Design review of a minibinder against a bacterial DUF4242 domain-containing protein

The binder covered a surface of the bacterial DUF4242 domain-containing protein made up of a helical face and two neighbouring loops. Nonpolar side chains gathered where these met, with charged and polar groups alongside.

Target sequence: MPKYLIEREIPGAGKLTAEELRGISQQSCSVLNRLGPGIQWIQSYVTGDKVYCVYIAPNEALIRQHAEEGGFPANRISEVTAVIDPATAG

Starting minibinder, 94 residues: SYFRIFRRHAERILREARDVISPGDKEFYRKFREIERFLRKDPRKIISSMIRFNGILGARVKDRDPEAAERISEAMAREFKRFEREVKEEEERQ

The target's helical face ran from Glu19 through Gly23 and Gln27 to Arg34. One loop supplied Ile10, Pro11 and Gly12, and the other Gly71, Phe72 and Pro73. All structures and binding outcomes here were estimated by computation, and none was measured. Each step changed the best binder so far, called the template, and was compared with it.

Under Gly55Tyr, the first step, predicted affinity fell sharply. Gly55, in the binder's third helix, had lain lightly against target Glu19, Glu20, Gly23 and Ile24, and the variant could not be placed with confidence. An aromatic ring probably had no room between the helices.

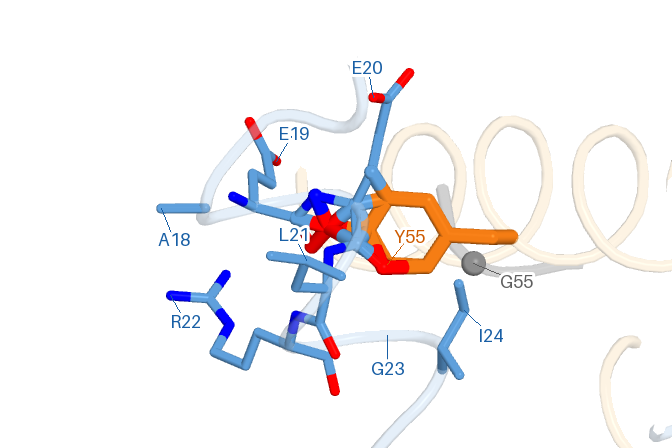
Gly55Tyr beside target Ala18 through Ile24, with the old residue in gray, the new one in orange and the target's residues in blue. These views use one predicted model apiece and draw its polar contacts as dashes; the description keeps to bonds found in a majority of the models.

For Gly55Tyr + Glu70Ala, the computed effect on binding was strongly unfavorable. Glu70, in the binder's fourth helix, had made a hydrogen bond to target Ser30 and a salt bridge with Arg34, neither possible for alanine. No reliable pose emerged, but the tyrosine alone had already done that, so the cost of the alanine was unknown.

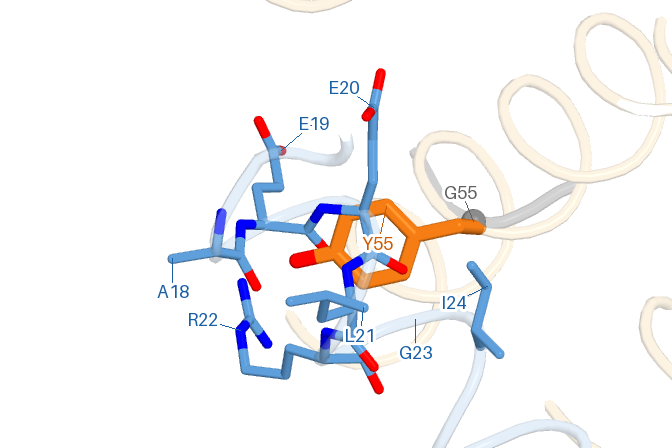
Gly55Tyr near target Ala18 through Ile24, with the variant laid onto the earlier design's pose.

With Ile35Thr, modelled binding suffered. Ile35, in the binder's second helix, had only grazed target Glu20, yet the variant had no dependable placement. So faint a contact did not explain the loss.

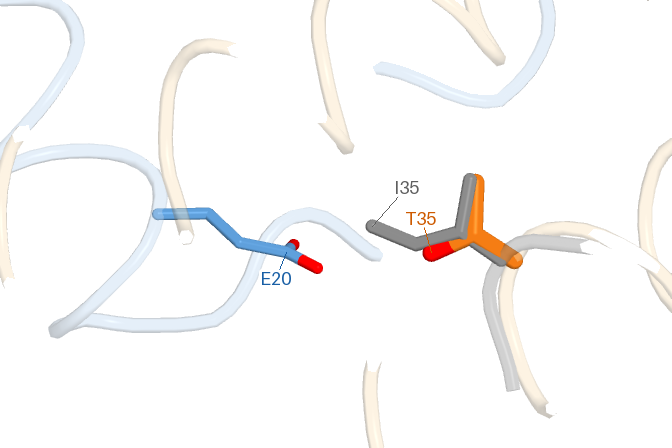
Ile35Thr and target Glu20.

Ile56Leu against the template gave a large predicted advantage to the variant. This third-helix side chain moved its packing from target Glu20 to Glu19. Binder Phe38 gained contact with target Gly12 and Lys15, and binder Ser48 with Ile10, while binder Lys31 and Glu70 stopped packing against target Glu19 and Arg34, respectively. Leucine branches farther from the backbone and suits a helix better, which may have let the binder settle toward the loop. The variant became the template.

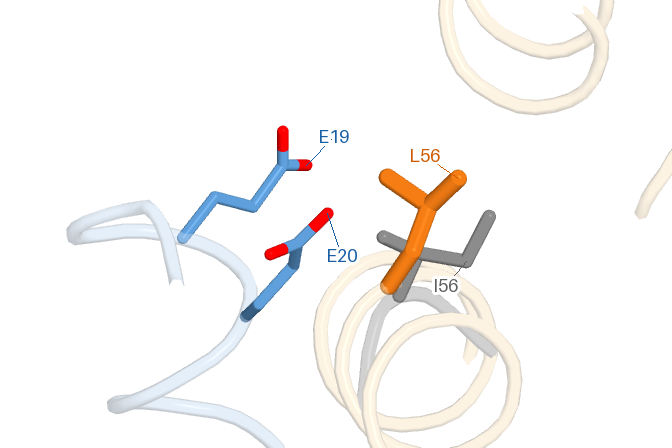
Ile56Leu with target Glu19 and Glu20.

Lys62His amounted to a neutral change for predicted binding. In the third helix, histidine kept the lysine's contact with target Gln26 and added a hydrogen bond to it. Packing was lost between binder Ser48, Ile51 and Leu56 and target Ile10, Pro73 and Glu19, respectively, perhaps cancelling the gain. Lysine stayed.

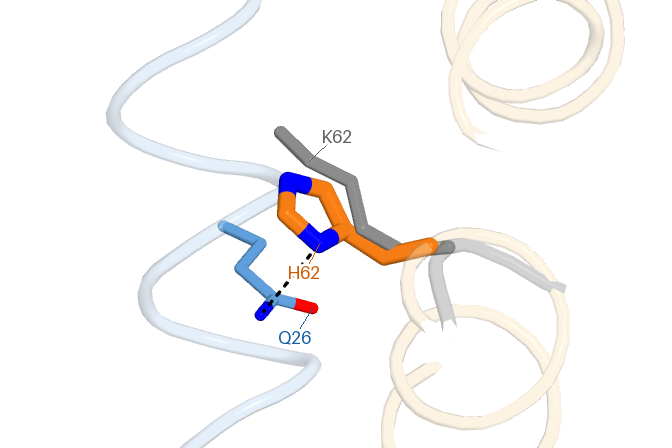
Lys62His beside target Gln26.

Built into the template, Lys45Leu tightened predicted binding. The lysine, in a binder loop, had rested against target Pro11 and Gly12, whereas leucine met only Pro11. Binder Ser48 and Arg60 also lost packing with target Ile10 and Glu19. An uncharged, nonpolar side chain plausibly suited the proline ring better, although the contacts alone showed no gain. The change was carried forward.

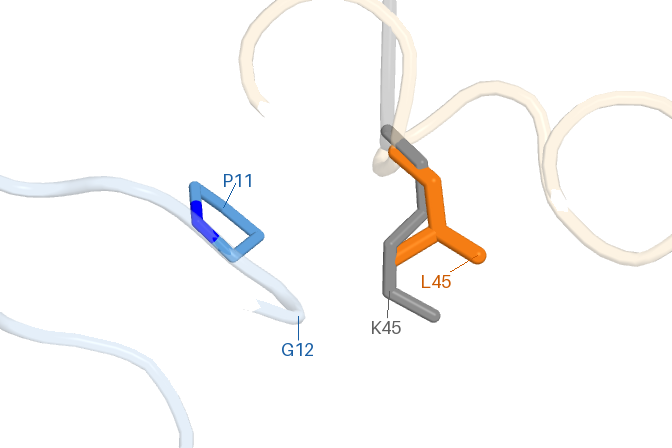
Lys45Leu with target Pro11 and Gly12.

Under Leu45Lys + Gly55Glu, expected affinity dropped steeply. The first change took leucine off target Pro11, the second put a carboxylate against the target helix near Gly23, and no trustworthy pose resulted. Since the previous template had docked with Lys45, the glutamate was the likely cause. Like tyrosine, it probably crowded the helix, and target Glu19 and Glu20 may also have repelled it.

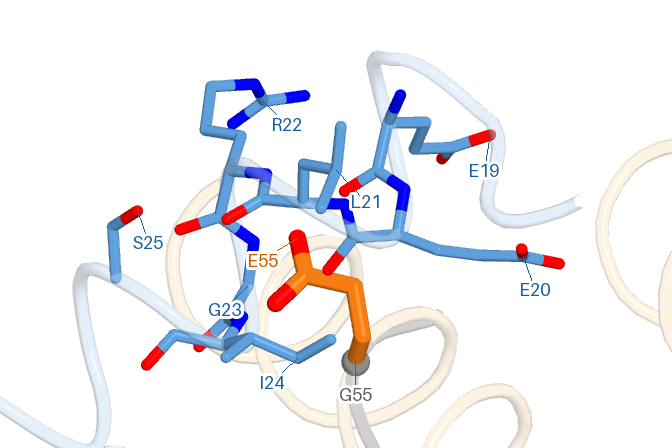
Gly55Glu near target Glu19 through Ser25, with the variant laid onto the earlier design's pose.

The computed effect of Ile51Leu + Phe80Asn on binding was favorable. In the binder's third helix, Leu51 kept the contacts with target Ile10 and Ile24 and also reached Phe72. In the fourth, Asn80 still lay against target Gly71 and added hydrogen bonds to the backbone of Glu69 and Gly70, which a phenyl ring cannot make. Binder Ile47 picked up target Ile10 and Pro73, and binder Ser48 picked up Gly12. Meanwhile, target Glu19 lost its salt bridge with binder Lys31 and its packing with Leu56, and target Gly12 lost binder Phe38. Fuller nonpolar packing, the backbone bonds or both could have helped. Neither change was tested alone, and both entered the template.

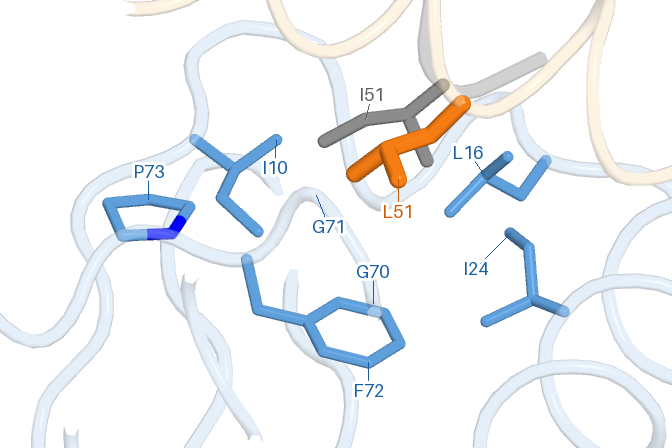
Ile51Leu among target Ile10, Leu16, Ile24 and Gly70 through Pro73.

When Ile35Thr was tried on this template, modelled binding was essentially unaffected. Threonine gave up the faint touch on target Glu20, and binder Phe38 left target Lys15. Binder Lys31 and Leu56 regained target Glu19, and binder Arg52 hydrogen-bonded to the backbone of target Lys15. The earlier penalty thus seemed to depend on the surrounding design. Isoleucine was retained.

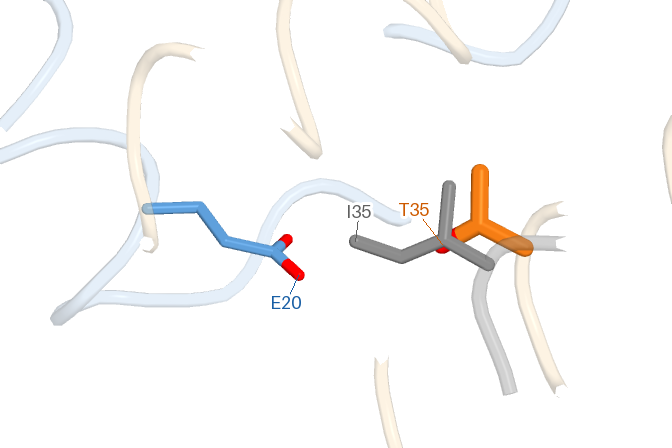
Ile35Thr shown with target Glu20.

Phe38Asp against the template was a predicted tie. The second-helix ring had leaned on target Lys15, while aspartate found no lasting partner, and the salt bridge from binder Lys31 to target Glu19 returned. The ring's contact appeared dispensable, but the template stood.

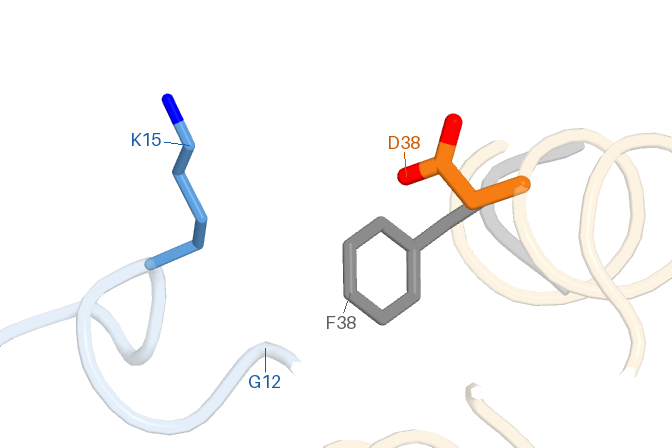
Phe38Asp with target Gly12 and Lys15.

Ala59Asp + Glu70Val was a downgrade to predicted binding. Ala59, in the binder's third helix, had skimmed target Glu19, Arg22, Gly23 and Gln26, and aspartate brushed only Gln26. Valine forfeited the salt bridge with target Arg34. Binder Phe38, Leu45 and Ser48 lost packing around the target's Pro11 loop, though binder Lys31 and Asn80 gained contacts with target Glu19 and Gly70. Either a charge in a tight space or the missing salt bridge could have been responsible, and the pair was dropped.

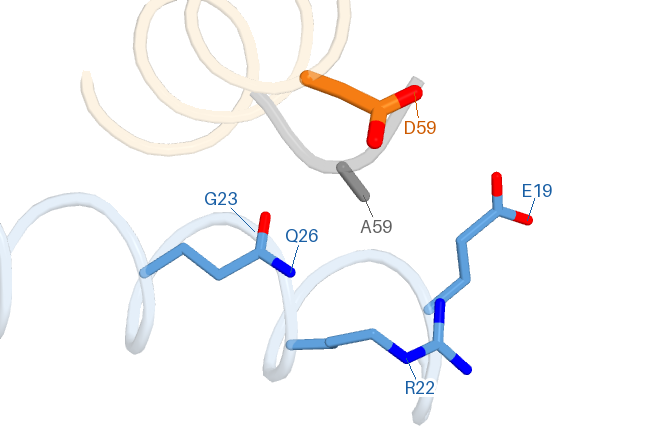
Ala59Asp facing target Glu19, Arg22, Gly23 and Gln26.

Introduced into the template, Leu45Arg preserved computed binding. Arginine scarcely reached target Pro11, but binder Arg44 moved against that proline and binder Phe38 met target Gly12. These contacts may have covered for the leucine, so a positive charge here was not always costly. Leucine remained.

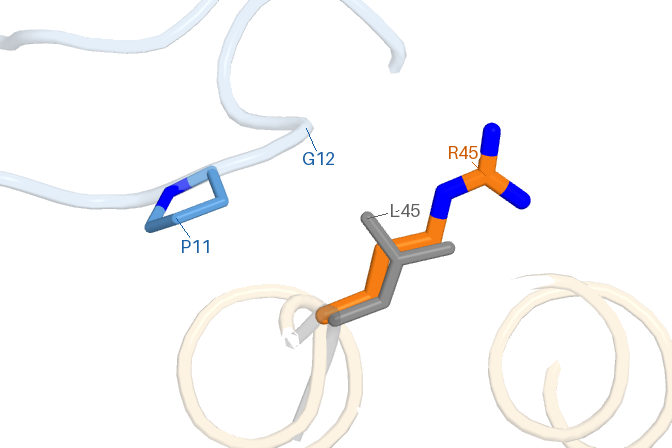
Leu45Arg near target Pro11 and Gly12.

Under Gly58Ala, predicted affinity held steady. This third-helix glycine had been in marginal contact with target Gly23 and Gln26. The added methyl group sat against Gly23, and binder Lys31 again paired with target Glu19. There was apparently room for a small side chain but no benefit, and the change was not kept.

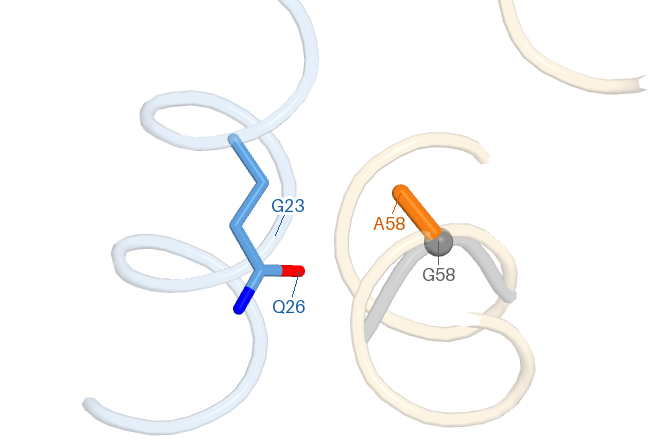
Gly58Ala opposite target Gly23 and Gln26.

For Arg44Asp + Ser48Leu, the modelled effect on binding was negligible. Binder loop position 44 stayed at the fringe of target Pro11. In the third helix, Leu48 traded serine's hydrogen bond to the Pro11 backbone for packing that spanned target Ile10, Gly12 and Leu16. Binder Phe38, Leu45 and Arg52 lost target Lys15, Pro11 and Leu16, respectively, while the Lys31 salt bridge returned. Gains and losses seemed to balance, and neither change was adopted.

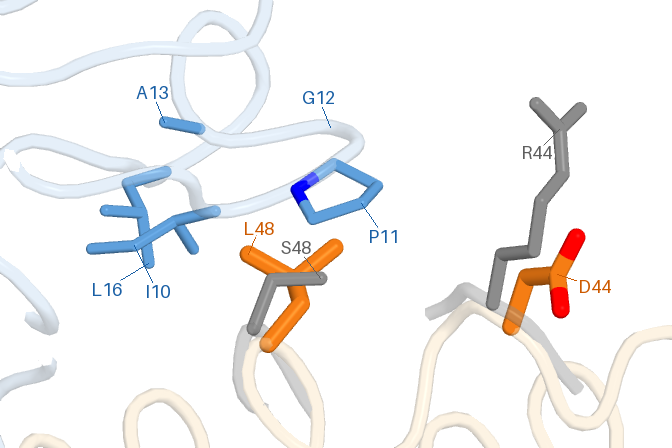
Arg44Asp + Ser48Leu with target Ile10 through Ala13 and Leu16.

As for Arg44Ser, expected binding was about the same. Serine, like arginine, hardly met target Pro11, suggesting a tolerant edge position. Binder Leu51 gained target Gly71 and binder Lys31 regained Glu19, while binder Phe38 lost Lys15. The template was unchanged.

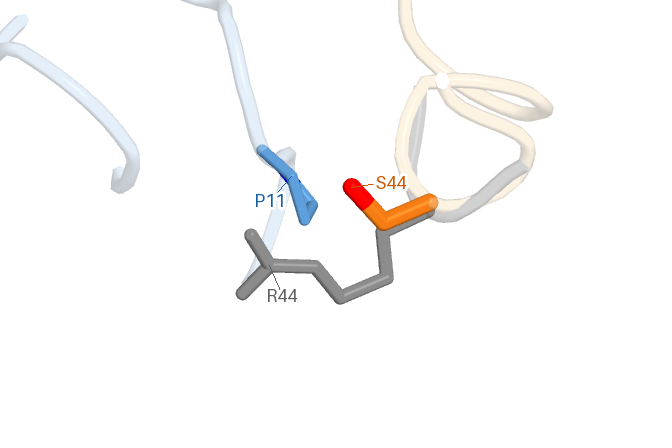
Arg44Ser beside target Pro11.

Ala59Asn + Lys62Glu against the template left the predicted advantage with the template. Binder Asn59 made a hydrogen bond to target Arg22, and binder Glu62 kept the packing with Gln26. Target Glu19 exchanged its salt bridge with binder Arg60 for one with Lys31, and binder Phe38 and Leu45 came off target Lys15 and Pro11. A larger residue at 59 may have shifted the third helix, as aspartate may have earlier, but the charge reversal at 62 could not be ruled out.

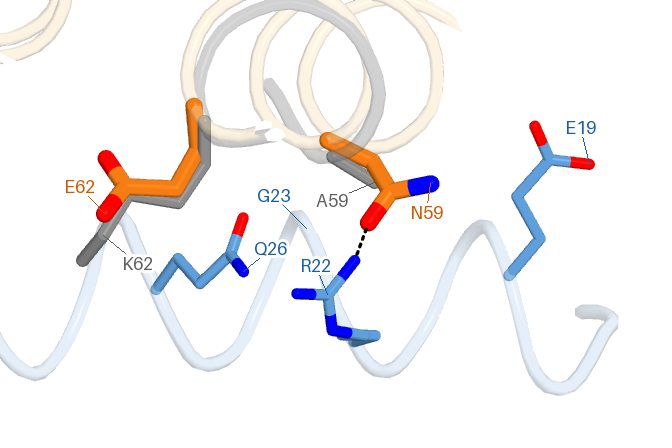
Ala59Asn + Lys62Glu facing target Glu19, Arg22, Gly23 and Gln26.

Ala77Ser came out as a neutral change for computed binding. In the fourth helix, serine kept alanine's contact with target Glu69 and added hydrogen bonds to Gln27, Arg34 and the Glu69 backbone. Those bonds perhaps only repaid the cost of stripping water from the hydroxyl. Alanine stayed.

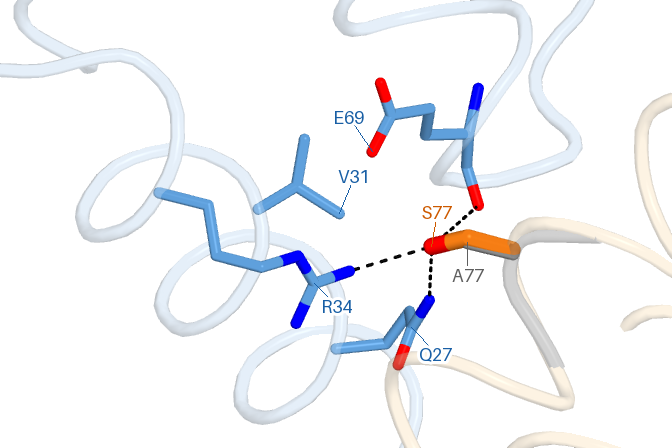
Ala77Ser among target Gln27, Val31, Arg34 and Glu69.

The best design overall carried Lys45Leu + Ile51Leu + Ile56Leu + Phe80Asn. It was predicted to bind far better than the start, with a confidently modelled interface.

Final sequence: SYFRIFRRHAERILREARDVISPGDKEFYRKFREIERFLRKDPRLIISSMLRFNGLLGARVKDRDPEAAERISEAMARENKRFEREVKEEEERQ

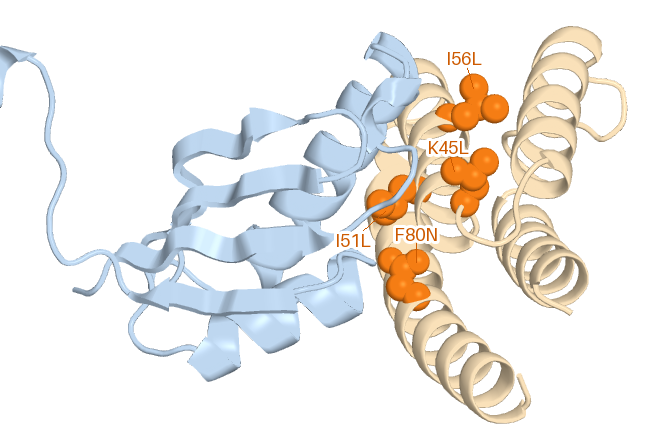
The whole final complex, with the target in pale blue, the binder in pale orange and the side chains that differ from the start as orange spheres.

The predictions favored a binder whose third and fourth helices carried the interface. Nonpolar Ile47 and Leu51 covered the target patch of Ile10, Ile24, Phe72 and Pro73. Leucine at binder position 56 gave the clearest gain, and leucine at 45 suited target Pro11, though arginine did about as well. Binder Asn80 offered an amide to the target's backbone at Glu69 and Gly70, with support only in combination with Leu51. Around these, binder Arg52, Arg60, Asp63, Glu70 and Lys81 met opposite charges on target Glu20, Glu19, Arg22, Arg34 and Glu69, and binder Ser73 hydrogen-bonded to Gln27 and Arg34, although none of these pairings was tested in isolation.

Above all, the predictions favored keeping glycine at binder position 55, facing target Gly23, and avoiding bulky or acidic replacements. More tentatively, they favored a small residue at 59 and glutamate at 70. Binder positions 38, 44, 48, 58 and 77 tolerated the changes tried, and extra hydrogen bonds alone did not improve predicted binding.